# Side-chain swaps in a nanobody against PH1060

The target is the DNA-binding protein PH1060 from Pyrococcus horikoshii.

Target sequence: MREMAEDIEEIRRRKLMELQRKYLEQQKAQEEAERQQALIEAQIQAILRKILTPEARERLARVKLVRPELARQVELILVQLYQAGQITERIDDAKLKRILAQIEAKTRREFRIKW

Starting nanobody, numbered sequentially along the chain: EVQLVESGGGLVQPGRSLTLSCAASGFPVSERSLGWYRQAPGKQRELVAAIFLDVTSYADSVKGRFTISRDNAKNSIYLQMNSLRPEDTALYYCAAVDLRPPPPLTYWGQGTQVTVSS

Backbone model:
């Protein structure tokens, strides 16, 4: 009886230590994820500053206020094109406007089909 | 399967023109960013011209002389090269970028040689 009670208490103590370790690991993982997200966002904005003219950046900021998902999609596409080496010169406002319009039209077509 | 097949290279004299073609299969050329790259012996590969959603861009060394275009019906892109110079001598590659996966995947053709010499 006493040996069984000690085994149960040892199992509980191991379980508590495991839960505490998992909590600390989870908290550390969350802090790491938040830091990585901030670094990624800073990198995205630095690339956009290099590849967009000031006027194009202002247009994208205005689009972000009313259509944040469209603006984000375009930001990521442009960053990916830059990283793939497909951008040789800065994208001016006229070029950005055409890109925005074509991506929006493509999204609208896909949404409109067959309902 | 994605394939890019370049053609139109050759030996030409300085000041002449040449048109390169890149026929694509496995994807519509209207849906991806495509470009022409070149690599001279002993040098790194460089982007010459790119086209994405009817927006074009050019390396400074070729602006005003080279024109990239896309023909969606033939599923092809082209590079019109005017006023060719000996420094344009290189192996020219067509490339397409698939942006759907992270990181983006780049597909390359085998290249077509352009030699500008007297």
């Amino acid at each position: 009886m006493r040996e069984m009670a000690e085994d149960i208490e040892e199992i509980r103590r191991r379980k508590l230590m495991e839960l505490q370790r998992k909590y600390l690991e989870q908290q550390k993982a969350q802090e790491e994820a938040e830091r990585q997200q901030a670094l990624i966002e800073a990198q995205i904005q630095a690339i956009l500053r290099k590849i967009l003219t000031p006027e194009a950046r202002e247009r994208l900021a205005r689009v972000k206020l009313v259509r944040p998902e469209l603006a984000r999609q375009v930001e990521l596409i442009l960053v990916q094109l830059y990283q793939a080496g497909q951008i040789t010169e800065r994208i001016d406002d006229a070029k950005l406007k055409r890109i925005l319009a074509q991506i929006e039209a493509k999204t609208r077509r896909e949404f409109r089909i067959k309902w | 399967e994605v394939q890019l097949v370049e053609s139109g290279g050759g030996l030409v004299q300085p000041g002449r023109s040449l048109t390169l073609s890149c026929a694509a299969s496995g994807f519509p050329v209207s849906e991806r960013s495509l470009g022409w790259y070149r690599q001279a012996p002993g040098k790194q590969r460089e982007l010459v011209a790119a086209i994405f959603l009817d927006v074009t861009s050019y390396a400074d060394s070729v602006k005003g002389r080279f024109t990239i275009s896309r023909d969606n019906a033939k599923n092809s892109i082209y590079l019109q090269m005017n006023s060719l110079r000996p420094e344009d001598t290189a192996l020219y590659y067509c490339a397409a970028v698939d942006l759907r996966p992270p990181p983006p995947l780049t597909y390359w053709g085998q290249g077509t040689q352009v030699t500008v010499s007297s």

All structures and binding effects described here come from predictions, not measurements.

## Gly35→Ser, Val55→Gln and Ser57→Tyr

Is predicted binding gained or reduced with Gly35→Ser, Val55→Gln and Ser57→Tyr? It is greatly reduced, so the starting design stays.

In the starting binder's CDR2 loop, Val55 rests against target Lys95 and Ile99, while Ser57 hydrogen-bonds to target Thr88 and touches Glu89. Gly35, in CDR1, just grazes target Gln86. The candidate cannot be placed reliably on the target. All three swaps add bulk, so crowding is plausible, but none can be singled out here.

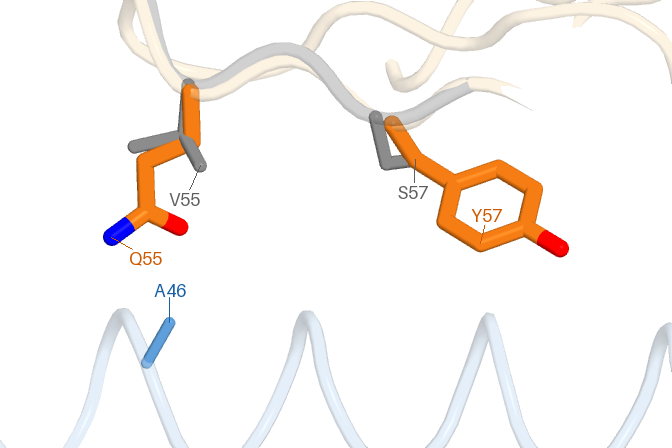
Val55→Gln and Ser57→Tyr, with the old binder laid onto the new pose, old side chains in gray, new ones in orange and target Ala46 in blue. Here and below, any dashes link polar atoms that lie close in one sampled model; some don't hold up in repeat predictions, and the text doesn't count them.

## Glu31→Asp

Would Glu31→Asp make a stronger or a weaker binder? Neither: it is predicted to be about equivalent, and the swap is not kept.

Neither acidic side chain makes a lasting target contact from this CDR1 position, which may be why shortening it matters little. Binder Val55 loses its contact with target Ile99, and binder Tyr58 its backbone hydrogen bond to target Glu89, at no evident cost.

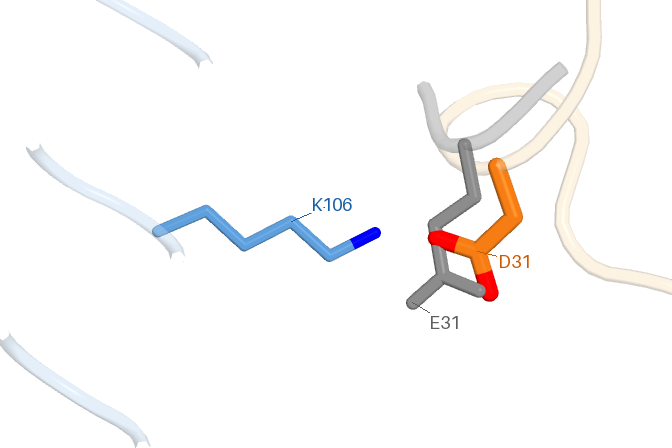
Glu31→Asp, shown with target Lys106.

## Arg32→Tyr

Should we expect Arg32→Tyr to leave binding intact or change it? Predicted binding is left much as it was, and the starting design stays.

This CDR1 residue has no stable target contact, whether charged or aromatic. Elsewhere, binder Asp54 gains hydrogen bonding to target Gln102, while binder Tyr37, Leu53 and Ser57 give up hydrogen bonds. Binder Glu31 also comes near the like-charged target Glu110. These gains and losses may roughly cancel.

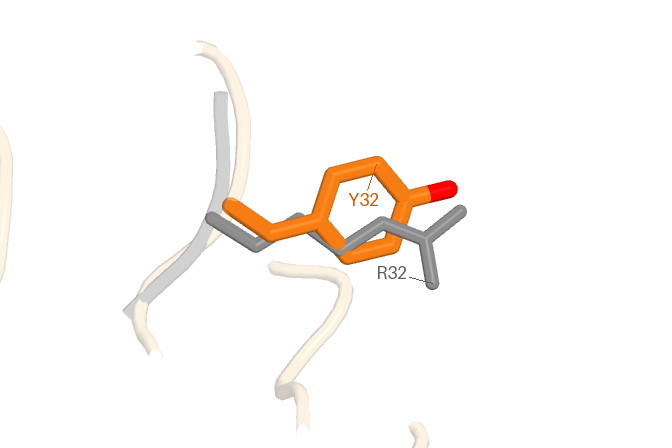
Arg32→Tyr, with no target residue close enough to draw.

## Ser57→Phe

Is the Ser57→Phe candidate a stronger binder than the best design so far? Yes, it is predicted to be stronger, and Phe57 is carried forward.

Serine's hydrogen bond to target Thr88 and contact with Glu89 give way to a ring lying against target Ile87 and Ile91. Covering these nonpolar side chains probably repays the lost bond, since water can also satisfy a small hydroxyl group.

Other contacts shift too. Binder Ala50 meets target Gln86, and hydrogen bonds form from binder Asp54 to target Gln102 and from the binder's Leu99 backbone to target Gln80. Binder Tyr37 and Leu53 lose some contacts.

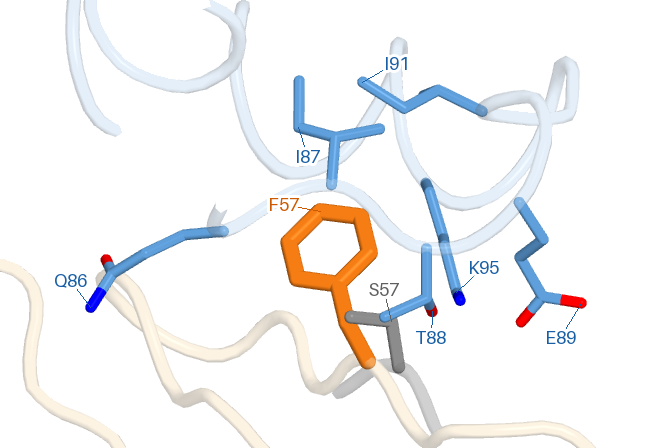
Ser57→Phe among target Ile87, Thr88, Glu89 and Ile91.

## Phe52→Met

Does binding go down after Phe52→Met? Yes, it goes down in the prediction, so Phe52 stays.

Both side chains reach from CDR2 to target Ile77 and Leu81, and contacts elsewhere are both gained and lost, so the contacts alone do not explain the drop. A flat, rigid ring may cover this nonpolar helical surface better than a flexible methionine does.

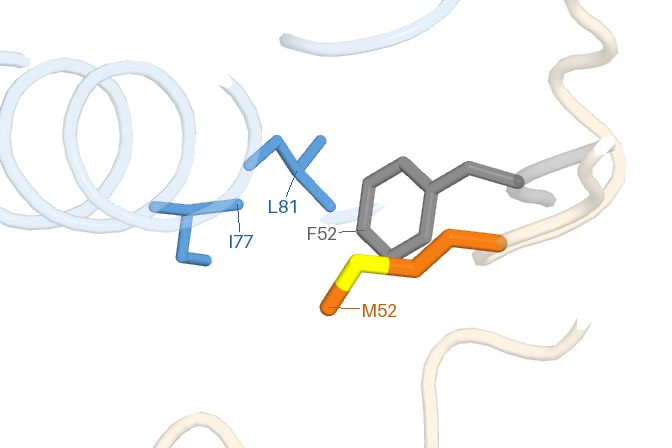
Phe52→Met beside target Ile77 and Leu81.

## Asp54→Tyr, Val55→Tyr and Leu99→Ser

Does the candidate with Asp54→Tyr, Val55→Tyr and Leu99→Ser hold the target more tightly? No, its modelled grip loosens sharply, and the swaps are dropped.

Beforehand, binder Asp54 hydrogen-bonds to target Gln102, and binder Val55 nestles among target Lys95, Arg98 and Ile99. Leu99, in CDR3, lies against target Gln80 and Leu81. Afterward, no dependable binding arrangement emerges. The tyrosines may crowd CDR2, and serine offers little of leucine's nonpolar surface, but their effects cannot be separated.

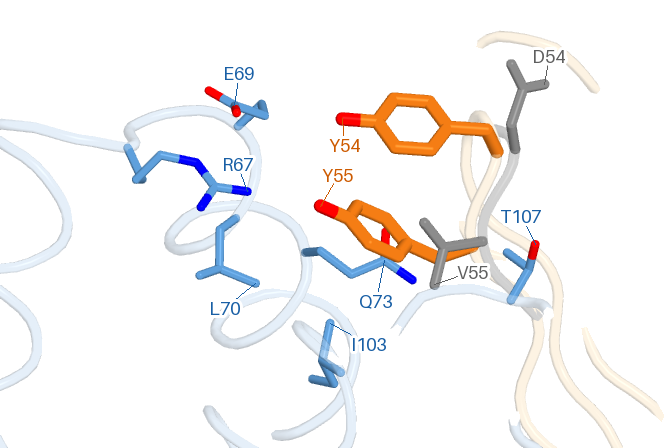
Asp54→Tyr and Val55→Tyr, with the old binder laid onto the new pose, near target Arg67, Glu69, Leu70, Gln73, Ile103 and Thr107.

## Ala50→Gln, Phe52→Val and Val97→Ile

Is binding gained or reduced with Ala50→Gln, Phe52→Val and Val97→Ile? Computed binding is greatly reduced, and the best design so far stands.

In that design, binder Ala50 and Val97, from CDR2 and CDR3, both touch target Gln86, and Val97 also meets target Ala84. The candidate enlarges both residues, removes the ring covering target Ile77 and Leu81, and has no convincing placement. Crowding, lost nonpolar contact or both could be responsible.

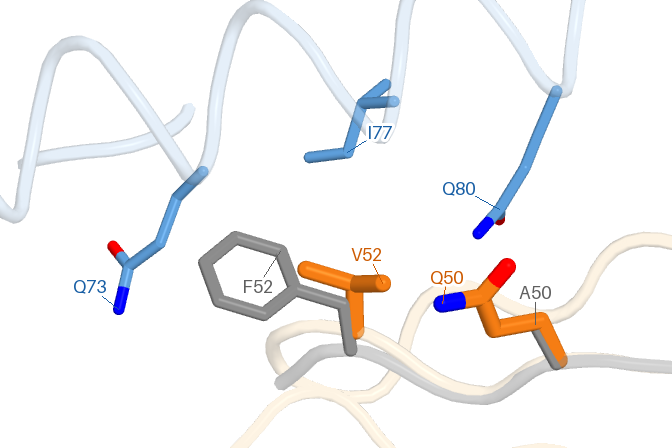
Ala50→Gln and Phe52→Val, with the old binder laid onto the new pose, near target Gln73, Ile77 and Gln80.

## Leu34→Asn, Phe57→Met and Pro101→Ser

Would Leu34→Asn, Phe57→Met and Pro101→Ser make a stronger or a weaker binder? A stronger one, the prediction suggests, and all three are carried forward.

Binder Met57 keeps the nonpolar contact with target Ile87 but not Ile91. Residue 34 in CDR1 only brushes target Gln86, before and after, as residue 101 in CDR3 does target Gln80. Binder Leu53 regains contact with target Ile103. These contacts do not clearly explain the gain, and no single swap can take the credit.

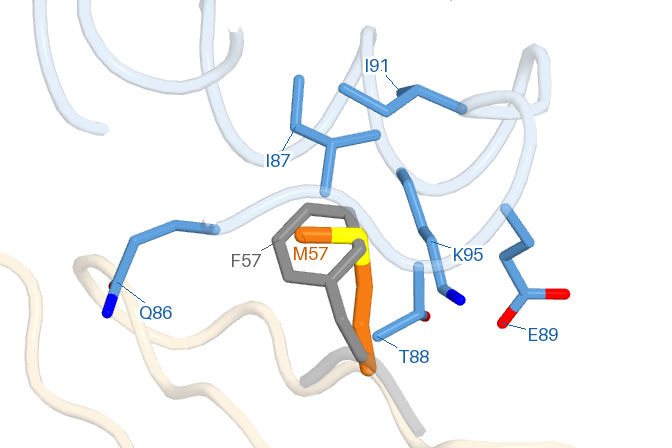
Phe57→Met among target Gln86, Ile87, Thr88 and Ile91.

## Met57→Gly

Should we expect Met57→Gly to leave binding intact or change it? Predicted binding changes for the worse, so Met57 stays.

With no side chain, glycine gives up the packing against target Ile87 and only skims Thr88, Glu89 and Lys95. Binder Asn34 gains a backbone hydrogen bond to target Gln86, but binder Leu53, Leu99 and Pro104 lose contacts. The missing nonpolar side chain is a likely cause, and glycine may also loosen the loop.

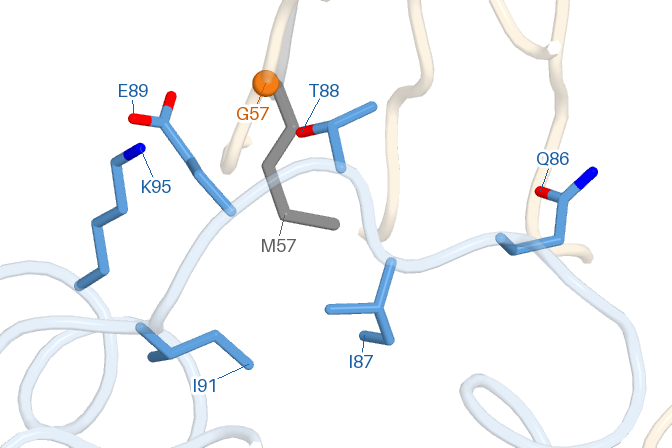
Met57→Gly among target Ile87, Thr88, Glu89 and Lys95.

## Pro28→Ala, Asn34→Leu and Met57→Ser

Is the candidate with Pro28→Ala, Asn34→Leu and Met57→Ser stronger than the best design so far? No, it is predicted to be weaker and is set aside.

Binder residue 28, in CDR1, has no lasting target contact either way, and residue 34 still only grazes target Gln86. Binder Ser57 recovers its hydrogen bond to target Thr88 and contact with Glu89, but leaves Ile87. This fits a preference for nonpolar packing at 57, though the other swaps may contribute.

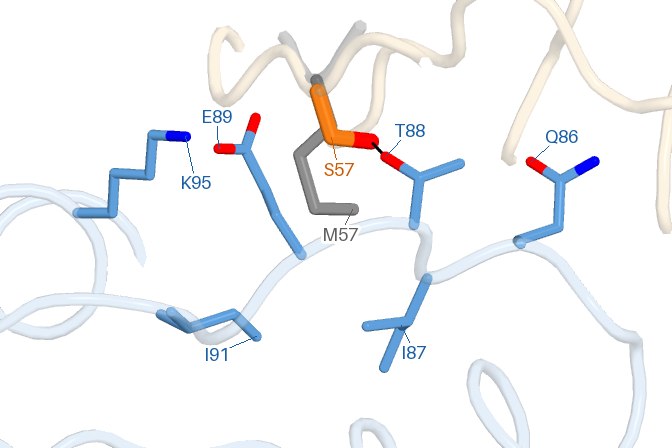
Met57→Ser beside target Ile87, Thr88 and Glu89.

## Asn34→Leu, Met57→Ser and Ser101→Phe

Does binding fall after Asn34→Leu, Met57→Ser and Ser101→Phe? Yes, modelled binding falls, and none of the swaps is kept.

Binder Ser57 again trades target Ile87 for Thr88 and Glu89. Despite its size, binder Phe101 hardly reaches target Gln80, so the ring seems to offer little compensation. Leu34 remains at the edge of target Gln86, but because it again accompanies Ser57, the loss cannot be assigned to serine alone.

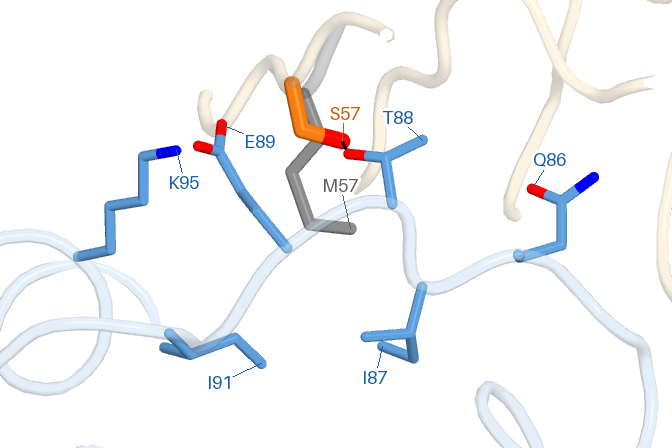
Met57→Ser among target Gln86, Ile87, Thr88 and Glu89.

## Val55→Gln

Does the Val55→Gln candidate hold the target more tightly? No, its predicted grip is far looser, so Val55 stays.

Valine sits against target Lys95, Arg98 and Ile99, whereas glutamine leaves the binder without a reliable docking position. Lysine and arginine have charged tips but hydrocarbon stems, which can form a nonpolar niche with isoleucine. A longer, polar side chain probably fits that niche poorly. This swap may also account for the drop seen when it came with Gly35→Ser and Ser57→Tyr.

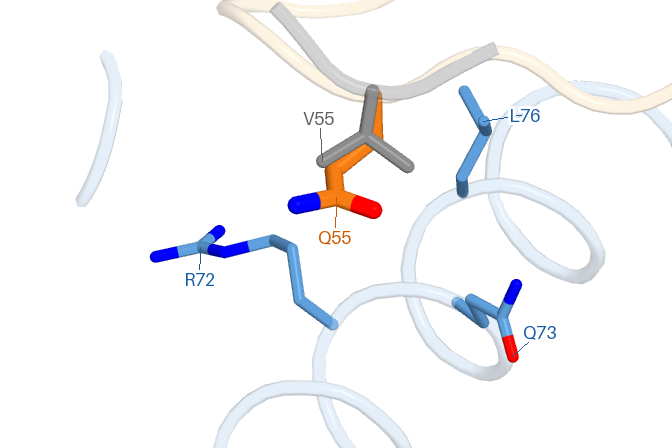
Val55→Gln, with the old binder laid onto the new pose, near target Arg72, Gln73 and Leu76.

## Gly35→Gln, Phe52→Met and Val97→Ala

Is binding gained or reduced with Gly35→Gln, Phe52→Met and Val97→Ala? It is predicted to be reduced, and the candidate is dropped.

The modelled binder moves to another part of the target. Its residue 35 goes from grazing target Gln86 to resting on Leu39. Its residue 52 leaves target Ile77 and Leu81 for Gln43, Ile44 and Ile47, and its residue 97 leaves target Ala84 and Gln86 for Ile40. The move suggests that the swaps together spoil the original fit.

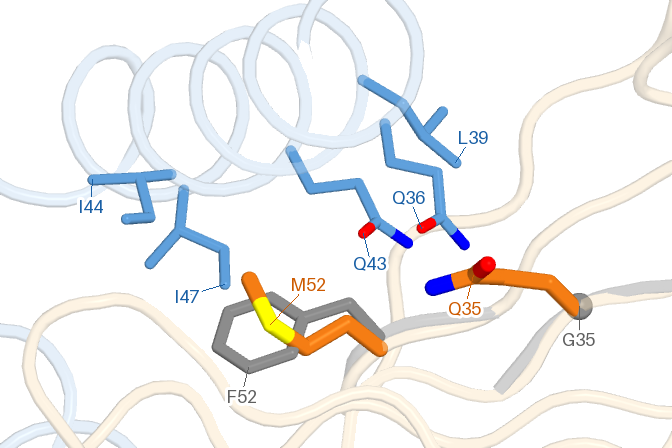
Gly35→Gln and Phe52→Met, with the old binder laid onto the new pose, near target Gln36, Leu39, Gln43, Ile44 and Ile47.

## Glu31→Tyr, Met57→Phe and Ser101→Gln

Would Glu31→Tyr, Met57→Phe and Ser101→Gln make a stronger or a weaker binder? A stronger one is predicted, and all three are kept.

Where methionine packed only against target Ile87, binder Phe57 spreads across target Gln86, Ile87, Thr88 and Ile91. Binder Tyr31 lightly touches target Gln73 and Glu110, and removing glutamate's charge may ease repulsion there. Binder Gln101 still only brushes target Gln80, though its neighbor Pro102 now rests on that residue. Binder Leu47, Asp54 and Thr56 lose some contacts. The ring's broader coverage is a plausible reason for the gain, but it is not tested alone here.

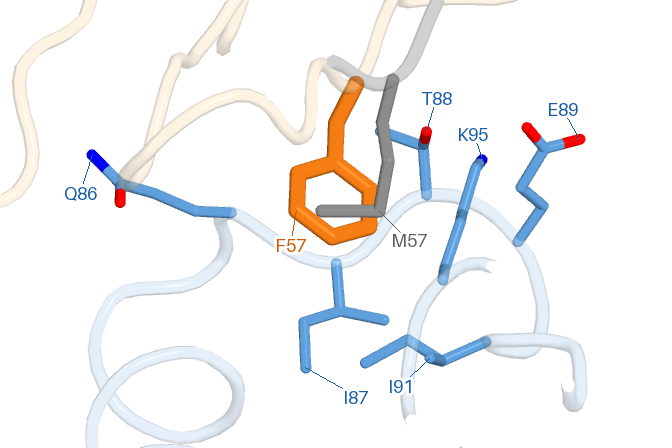
Met57→Phe among target Gln86, Ile87, Thr88 and Ile91.

## The overall best design

This last candidate is the best overall and is predicted to bind far better than the starting nanobody. It differs from the start by Glu31→Tyr, Leu34→Asn, Ser57→Phe and Pro101→Gln.

Final sequence: EVQLVESGGGLVQPGRSLTLSCAASGFPVSYRSNGWYRQAPGKQRELVAAIFLDVTFYADSVKGRFTISRDNAKNSIYLQMNSLRPEDTALYYCAAVDLRQPPPLTYWGQGTQVTVSS

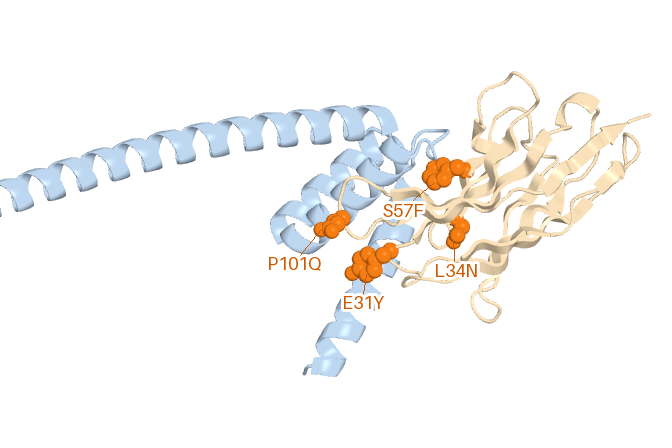
The whole final complex, with the target pale blue, the binder pale orange and the side chains that differ from the start as orange spheres.

## What this target wants from a binder

The predictions favor a nonpolar CDR2 face with side chains of well-matched size. Binder position 52 does better with phenylalanine than methionine against target Ile77 and Leu81. Position 55 suits a compact valine beside target Lys95 and Ile99. Position 57 favors a large nonpolar side chain that reaches target Ile87. Phenylalanine and methionine both serve there, and they are never compared without other swaps.

Around this core, the favored design keeps binder Leu53 against target Ile99 and Ile103, and binder Leu99, Pro102 and Pro104 around target Gln80. Binder Ser33 and Tyr37 hydrogen-bond to target Gln86, while binder Asp54 and Lys63 form salt bridges with target Arg98 and Glu89, respectively. None of these binder residues is tested alone. Binder positions 31 and 32 tolerate the single swaps tried.

The predictions argue against glutamine at 55, glycine or serine at 57, and removing the ring at 52. With less certainty, since those swaps come only in groups, they also discourage enlarging binder Gly35 or Ala50 near target Gln86, or replacing binder Asp54, Val97 or Leu99.